The target is a PpiC domain-containing protein from an Acidobacteriota bacterium.

Target sequence: MPMRTNRSAAVTAVALGFLLTIARCSSSGSRSGSASGTSSATAATAAPAPPPAPTAEHIKLQHILIAFAGKVPGKNVTRTQDEARALAHQILNRAKKGEDFDSLVRTYTDDRAPGIYGLANSGVTPAPGEFSRDRMVPAFGEVGFSLAPGEIGIAEYDPVKSPYGWHVIKRLE

Starting minibinder, 67 residues: NINSKAGRYMMKQLEKRLRELGVSTFVVREVRRAMEEGDYEELRRILKINLSPKDFKKVMRDFFGEQ

Structure prediction before any mutation:
Amino acid sequence: MPMRTNRSAAVTAVALGFLLTIARCSSSGSRSGSASGTSSATAATAAPAPPPAPTAEHIKLQHILIAFAGKVPGKNVTRTQDEARALAHQILNRAKKGEDFDSLVRTYTDDRAPGIYGLANSGVTPAPGEFSRDRMVPAFGEVGFSLAPGEIGIAEYDPVKSPYGWHVIKRLE
Amino acid sequence: NINSKAGRYMMKQLEKRLRELGVSTFVVREVRRAMEEGDYEELRRILKINLSPKDFKKVMRDFFGEQ
């Protein structure tokens, strides 16, 4: 099928489907060893602490900005802060139930569609086109790096940490 | 002087224009930072990669006097 993708942010969409061959066999050496029981087998005896949340160096996120009046000049946002909070959490719930995220972005975002951004973690040199987590909206970066690929979360409005409103965030890579 | 009344007005108008052109809020935030730091080369770079060639030329002409 199509030599030609739907080209809105071609740089971003094209990289998405192909970076799956990660040699990130996060525990290939860990040998589950003598796991012999069912799910309630007593791993508590020898288990090291569970691996920490992924410490990815580079991630790709897609987001829906739900702003309220006065937060995005050039877009006629009329909802109140309370309405924005309620709408953002409604959208989060719909997305977690499997509603198509790209469609939700196009329907609701007060930023721009498709709303896809690459981020480099603290101390990592950003690749071309990536944002540094250290210069990004703080709550957006914090939530983004806390997600596993495919997971969906939310950055709550805060005048300092998330000054534009709520971000419903899906980690794509 | 970006801290002058005229400089702040210009920054506000530029940000509004960029949002109207579909530039993301995150990119607008980076543009503001580059202007506040006085880093014209970084500002120009950010705008060039985030605008169509036509919009880039118009923005640079309208706001920065480039031909």

Every structure and binding outcome here is a computer prediction, not a measurement.

## Mutant 1: S24F/R29M

Binder S24, in the loop before helix 2, rests against target R112 and Y117. Binder R29, on that helix, touches target V137 and hydrogen-bonds to the R135 backbone. Changing both gives a large predicted loss, and the starting sequence remains the working design. No reliable binding mode emerges. Phenylalanine may crowd the loop, and methionine cannot make arginine's hydrogen bond, but the two effects cannot be separated.

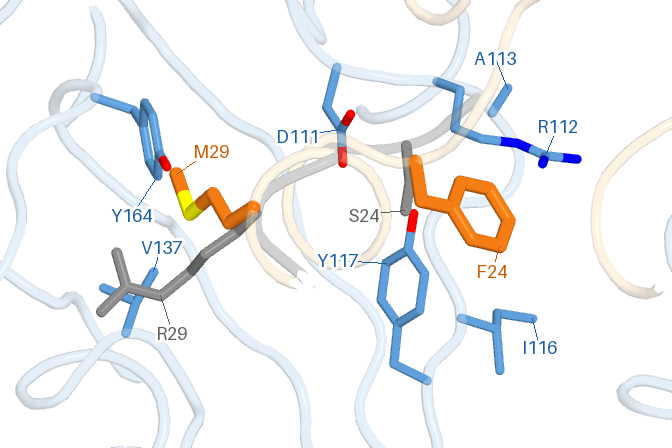
S24F/R29M overlaid on the earlier pose, with old side chains gray, new ones orange and target residues, including R112, Y117 and V137, blue. Here and below, any dashes link polar atoms that lie close in one sampled model; the text follows the consensus of the predictions, so the two can differ.

## Mutant 2: F26K

Binder F26, on helix 2, sits in a pocket formed by target H63, Y117, F131, M136, V137, F140 and H167. Lysine here is predicted to be severely damaging, and the binder no longer docks convincingly. The pocket is largely aromatic and nonpolar, so it probably offers little compensation for stripping water from a charged amine.

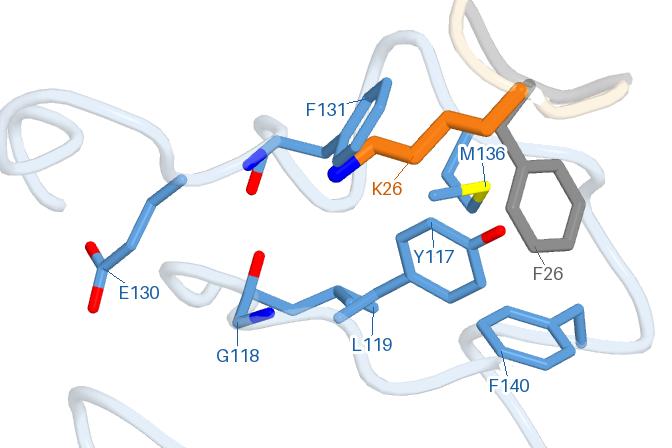
F26K overlaid on the earlier pose, near target Y117, F131, M136 and F140.

## Mutant 3: E37W

Farther along helix 2, binder E37 only grazes target R135. Tryptophan is expected to reduce affinity sharply, leaving no dependable structure of the complex. Such a marginal contact hardly explains the result, though trading a negative charge for a bulky ring near an arginine may contribute.

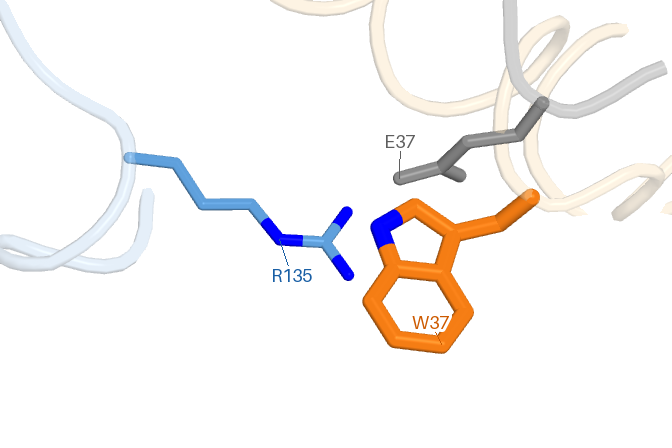
E37W beside target R135.

## Mutant 4: R19I

Binder R19, on helix 1, lies against V72 and P73 in a target loop. Isoleucine brings a predicted gain, and this mutant becomes the working design. I19 keeps those contacts and adds target K75, while the binder shifts so that its T25 packs against target D111. A compact hydrophobic side chain plausibly suits the valine and proline, although the benefit could also come from the repositioning.

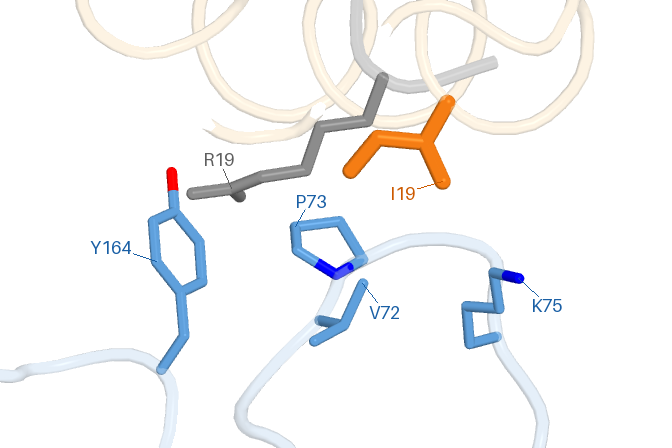
R19I with target V72, P73, K75 and Y164.

## Mutant 5: F26E

Glutamate replaces binder F26, whose ring is surrounded by target Y117, F131, F140 and their pocket neighbors. The predicted loss is large, and the change is dropped. The binder has no well-defined position, likely because a carboxylate is costly to bury and cannot reproduce the ring's broad nonpolar face.

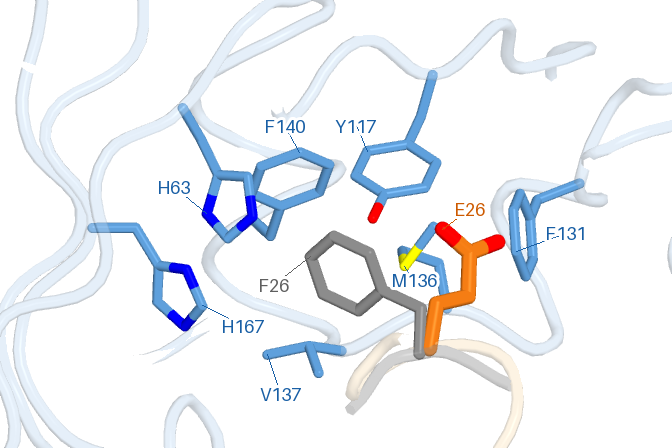
F26E overlaid on the earlier pose, among target H63, Y117, F131, F140 and H167.

## Mutant 6: R29S

In the working design, binder R29 lies along target M136 and V137 and hydrogen-bonds to the R135 backbone. Shortening it to serine is expected to hurt, so arginine stays.

S29 only brushes target R135, V137 and Y164. The binder moves and its E15 gains a hydrogen bond to target Y164, but its F26 loses contact with target V137 and H167, and its E30 loses a salt bridge to target R135. A larger side chain at position 29 may therefore help keep F26 seated.

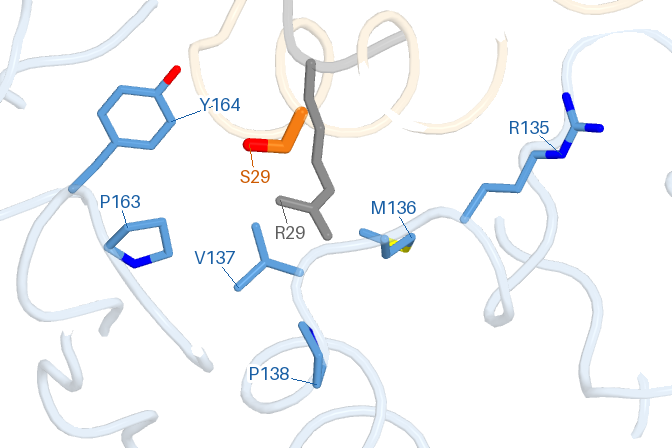
R29S with target R135, M136, V137 and Y164.

## Mutant 7: F26R

Arginine takes the place of binder F26 against target F131, M136 and the rest of the pocket. This is expected to reduce affinity greatly, and no credible complex forms. The guanidinium group is flat and can stack on aromatic rings, but its charge and longer reach apparently make it a poor substitute here.

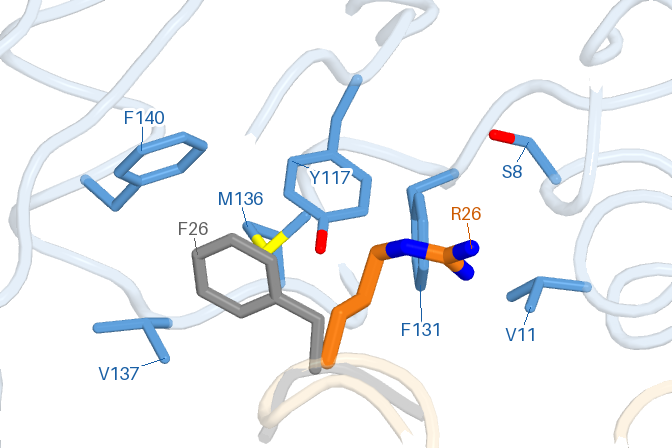
F26R overlaid on the earlier pose, near target Y117, F131, M136 and F140.

## Mutant 8: R45N/N50V

Binder R45 and N50 belong to helix 3, and neither touches the target consistently. Together the changes are predicted to be very damaging, with the binder's placement left uncertain. Interface contacts do not account for this. Asparagine and valine are both relatively poor helix formers, so an effect on the binder's own fold is possible.

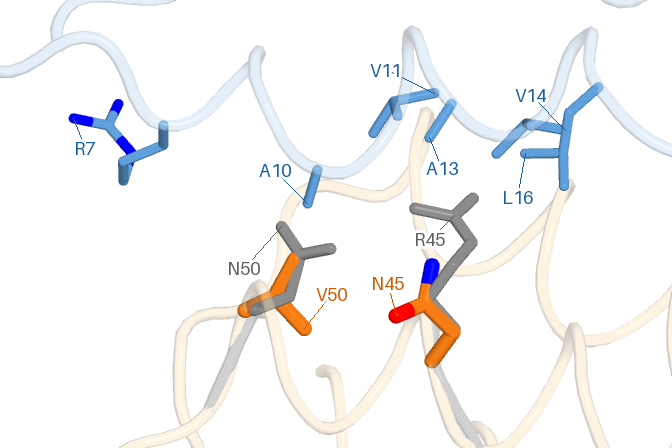
R45N/N50V overlaid on the earlier pose, with target R7, A10, V11 and V14.

## Mutant 9: D39E

Binder D39 sits in a loop and has no regular partner on the target. Glutamate is predicted to be tolerated, without an advantage, and the working design keeps aspartate. The binder shifts, but E39 also stays clear of the interface, where a longer side chain of the same charge presumably matters little.

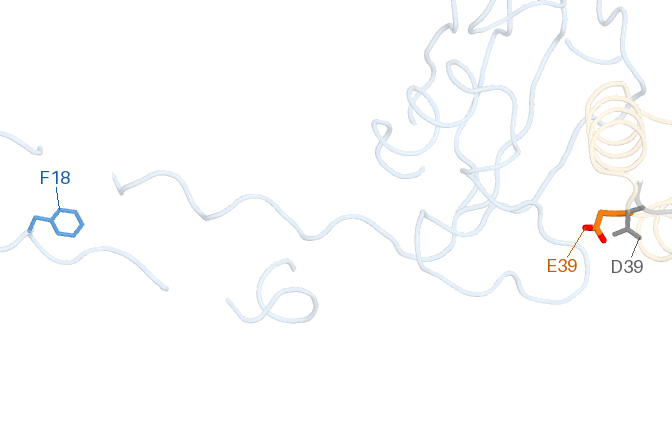
D39E with target F18.

## Mutant 10: I19L/V23R

Binder I19 contacts target V72, P73 and K75, while binder V23, in the loop, lightly touches target R112. The pair produces a large predicted loss and is discarded. There is no trustworthy pose to inspect. A new positive charge near target R112 could be repulsive, but leucine's different branching may matter too.

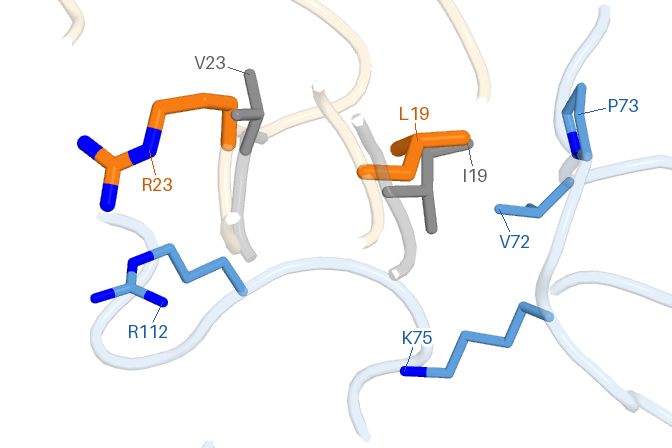
I19L/V23R with target V72, P73, K75 and R112.

## Mutant 11: F26D

Aspartate replaces binder F26 in the pocket lined by target H63, F131, M136 and F140. It is expected to hurt badly, and the binder finds no settled position. Being short and charged, aspartate probably leaves the cavity underfilled while giving up its hydration. With both charges disfavored, the pocket seems to need nonpolar bulk.

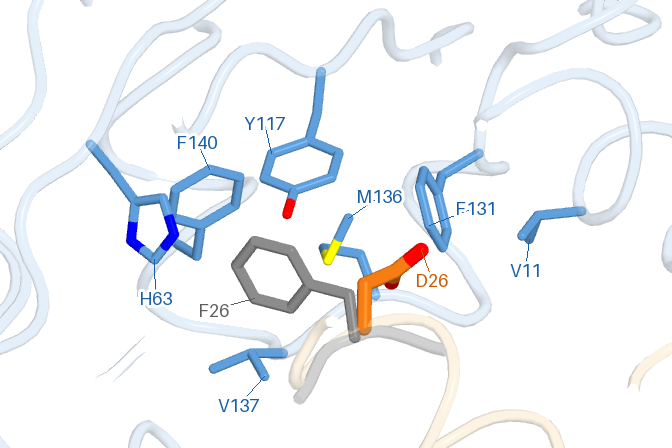
F26D overlaid on the earlier pose, among target H63, Y117, F131 and F140.

## Mutant 12: G22R

Binder G22, in the loop after helix 1, hydrogen-bonds through its backbone to target R112. Arginine gives a predicted loss and is not kept. The backbone bond survives, but the binder shifts and its I19 loses target K75. Glycine may allow a turn that other residues make less easily, and added positive charge near target R112 may also be unwelcome.

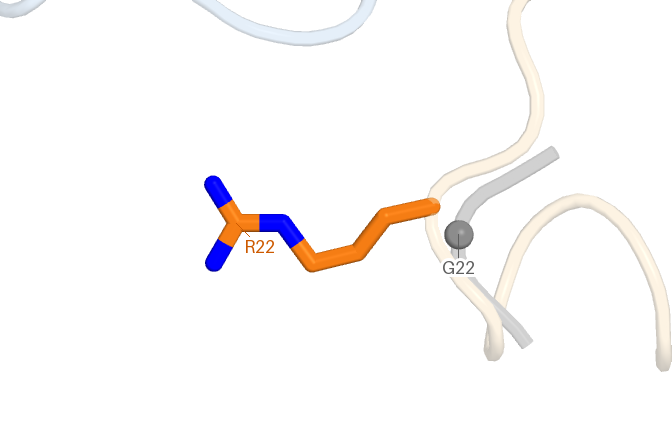
G22R, with no target residue close enough to be drawn.

## Mutant 13: R29Y

Tyrosine replaces binder R29, which touches target M136 and V137 and bonds to the R135 backbone. The change is predicted to be advantageous and joins R19I in the working design.

Y29 gives up the hydrogen bond but retains the packing and extends it to target P138, P163 and Y164. As the binder adjusts, its R33 switches its hydrogen bond from the backbone of target R135 to that of D134. The ring likely covers this patch of prolines and other hydrophobic residues better than a flexible, charged chain does.

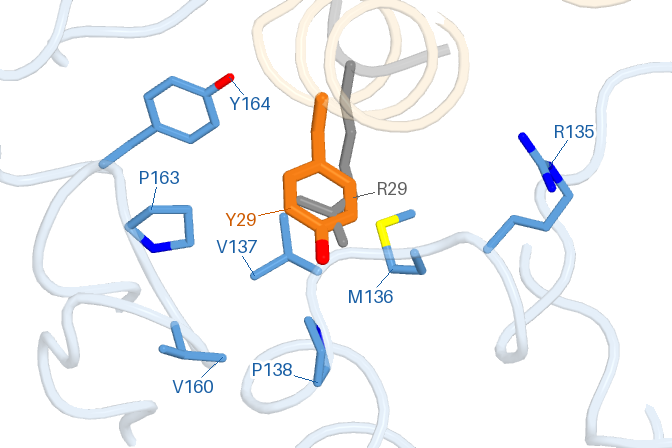
R29Y with target M136, V137, P138, P163 and Y164.

## Mutant 14: I19R/T25I

Binder I19, against target V72, P73 and K75, reverts to arginine. Isoleucine replaces binder T25, which sits at the start of helix 2, touches target D111 and Y164, and hydrogen-bonds to D111 through both backbone and side chain. The combination is expected to enhance affinity and becomes the working design.

I25 loses the hydroxyl's bond, keeps the other contacts and reaches target L65. In the shifted pose, R19 touches target P73, forms a salt bridge with D111 and bonds to the D110 and D111 backbones. Binder R33 also regains its bond to the target R135 backbone.

Isoleucine is preferred at position 19 while threonine occupies 25, so the changes may cooperate, with arginine taking over as polar partner to target D111 and I25 adding hydrophobic contact. Neither is tested alone in this background.

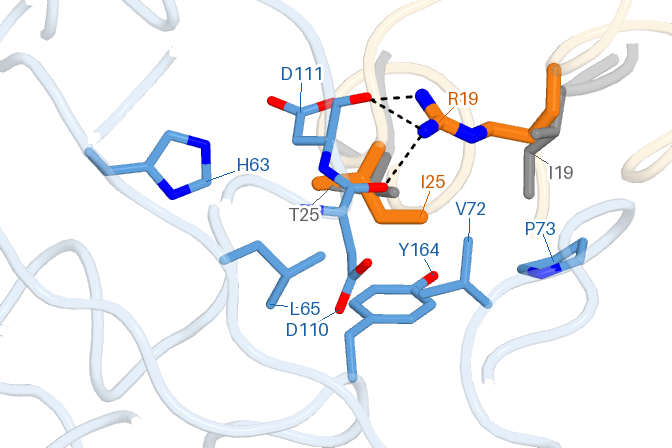
I19R/T25I with target L65, P73, D110, D111 and Y164.

## Mutant 15: Y29Q/I49A

Binder Y29 now covers target M136, V137, P163 and Y164, while binder I49, on helix 3, makes no lasting target contact. A large predicted loss follows, and neither change is kept. Q29 retains only target V137 and Y164, A49 stays off the interface, and binder R33 loses its bond to target D134. Reduced packing is a likely contributor, but alanine could also weaken the binder's fold.

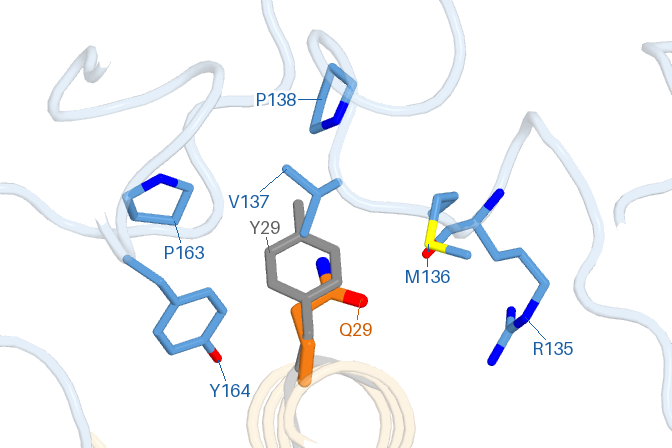
Y29Q with target M136, V137, P163 and Y164.

## Mutant 16: E37R

In the current working design, binder E37 forms a salt bridge with target R135. Reversing the charge is predicted to be roughly neutral, and E37 stays. R37 has no stable target contact, and binder R33 loses its bonds to the target D134 and R135 backbones. In possible compensation, binder E30 picks up a salt bridge to target R135, and R33's positive charge no longer sits close to that arginine.

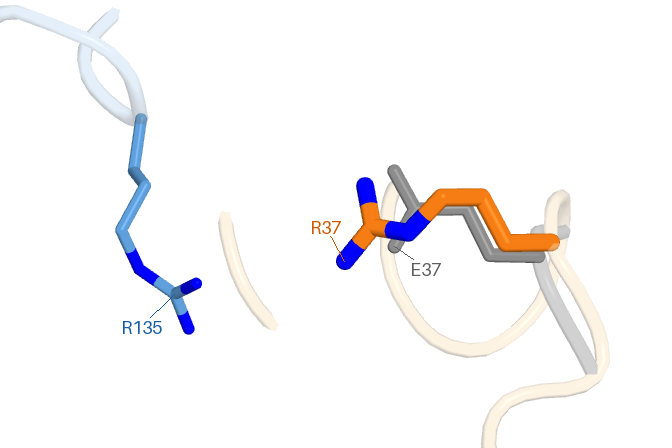
E37R with target R135.

## Mutant 17: V28F

Binder V28, on helix 2, makes only glancing contact with target P73 and Y164. Phenylalanine is expected to reduce affinity, so valine remains. F28 does pack against target P73, but binder R19 leaves that proline, loses its bond to the D111 backbone and moves beside target G74 and the like-charged K75. Binder K16 also loses target G74. The ring appears to win its contact by displacing a more useful one.

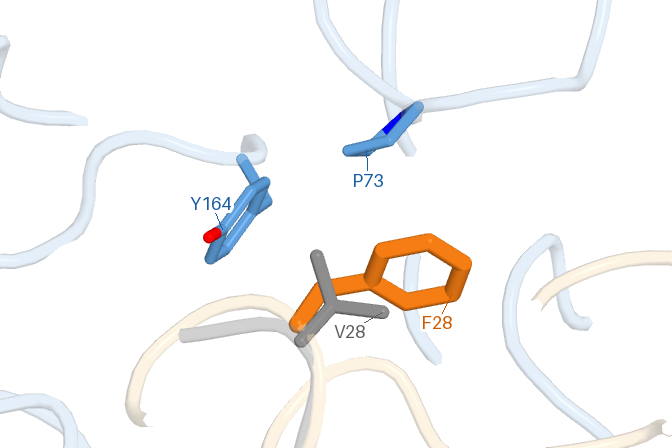
V28F with target P73 and Y164.

## Mutant 18: I49Y

Tyrosine replaces binder I49, a helix 3 residue with no persistent target partner. The change is predicted to be tolerated but brings no clear gain, and it is not adopted. The binder shifts and Y49 hydrogen-bonds to the backbone of target G129. A peripheral bond like this may do little more than replace one to water.

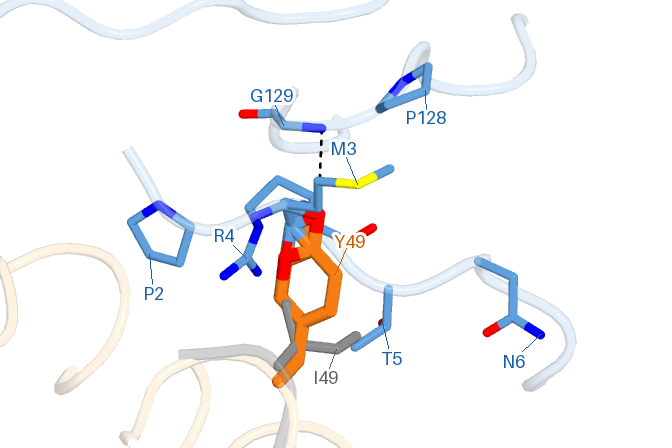
I49Y with target P128, G129 and residues P2 to N6.

## The final design

The best design is mutant 14, a large predicted gain over the start, with a confidently modelled interface. Because position 19 returns to arginine, its net changes are just T25I/R29Y.

Final sequence: NINSKAGRYMMKQLEKRLRELGVSIFVVYEVRRAMEEGDYEELRRILKINLSPKDFKKVMRDFFGEQ

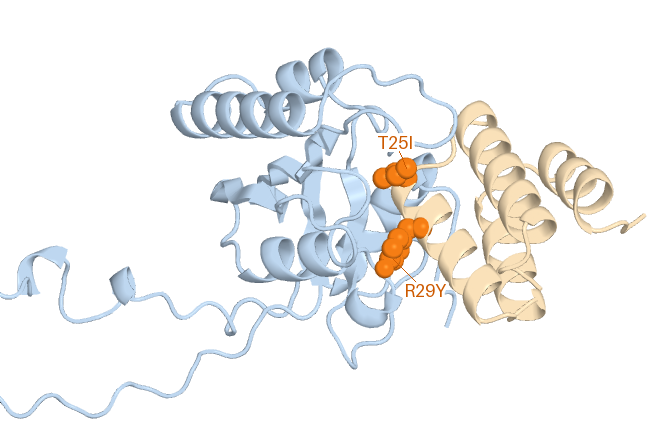
The final complex, with the target pale blue, the binder pale orange and the side chains changed by T25I/R29Y as orange spheres.

## What the target wants

The predictions favor an interface centered on binder helix 2, with F26 filling the target pocket around Y117, F131, M136 and F140, and binder V27 and E30 resting on target F131. Every charged replacement for F26 is strongly disfavored, though other nonpolar residues are untested. Alongside it, they favor an aromatic ring at binder position 29, spanning target M136, V137, P163 and Y164.

Around target D111, the preferred arrangement pairs a hydrophobic I25 on the binder, reaching target L65, with binder R19 supplying a salt bridge and hydrogen bonds. The intervening binder loop fares best with its small G22, V23 and S24 beside target R112, although only G22 is tested alone. Polar contacts around target R135 look more adaptable, since either E30 or E37 of the binder can provide the salt bridge.

The predictions argue against charge at binder position 26, a small polar residue at 29, arginine at 22, and bulky rings at 28 or 37. They also suggest care with helix 3, where changes can be costly without removing any direct contact with the target.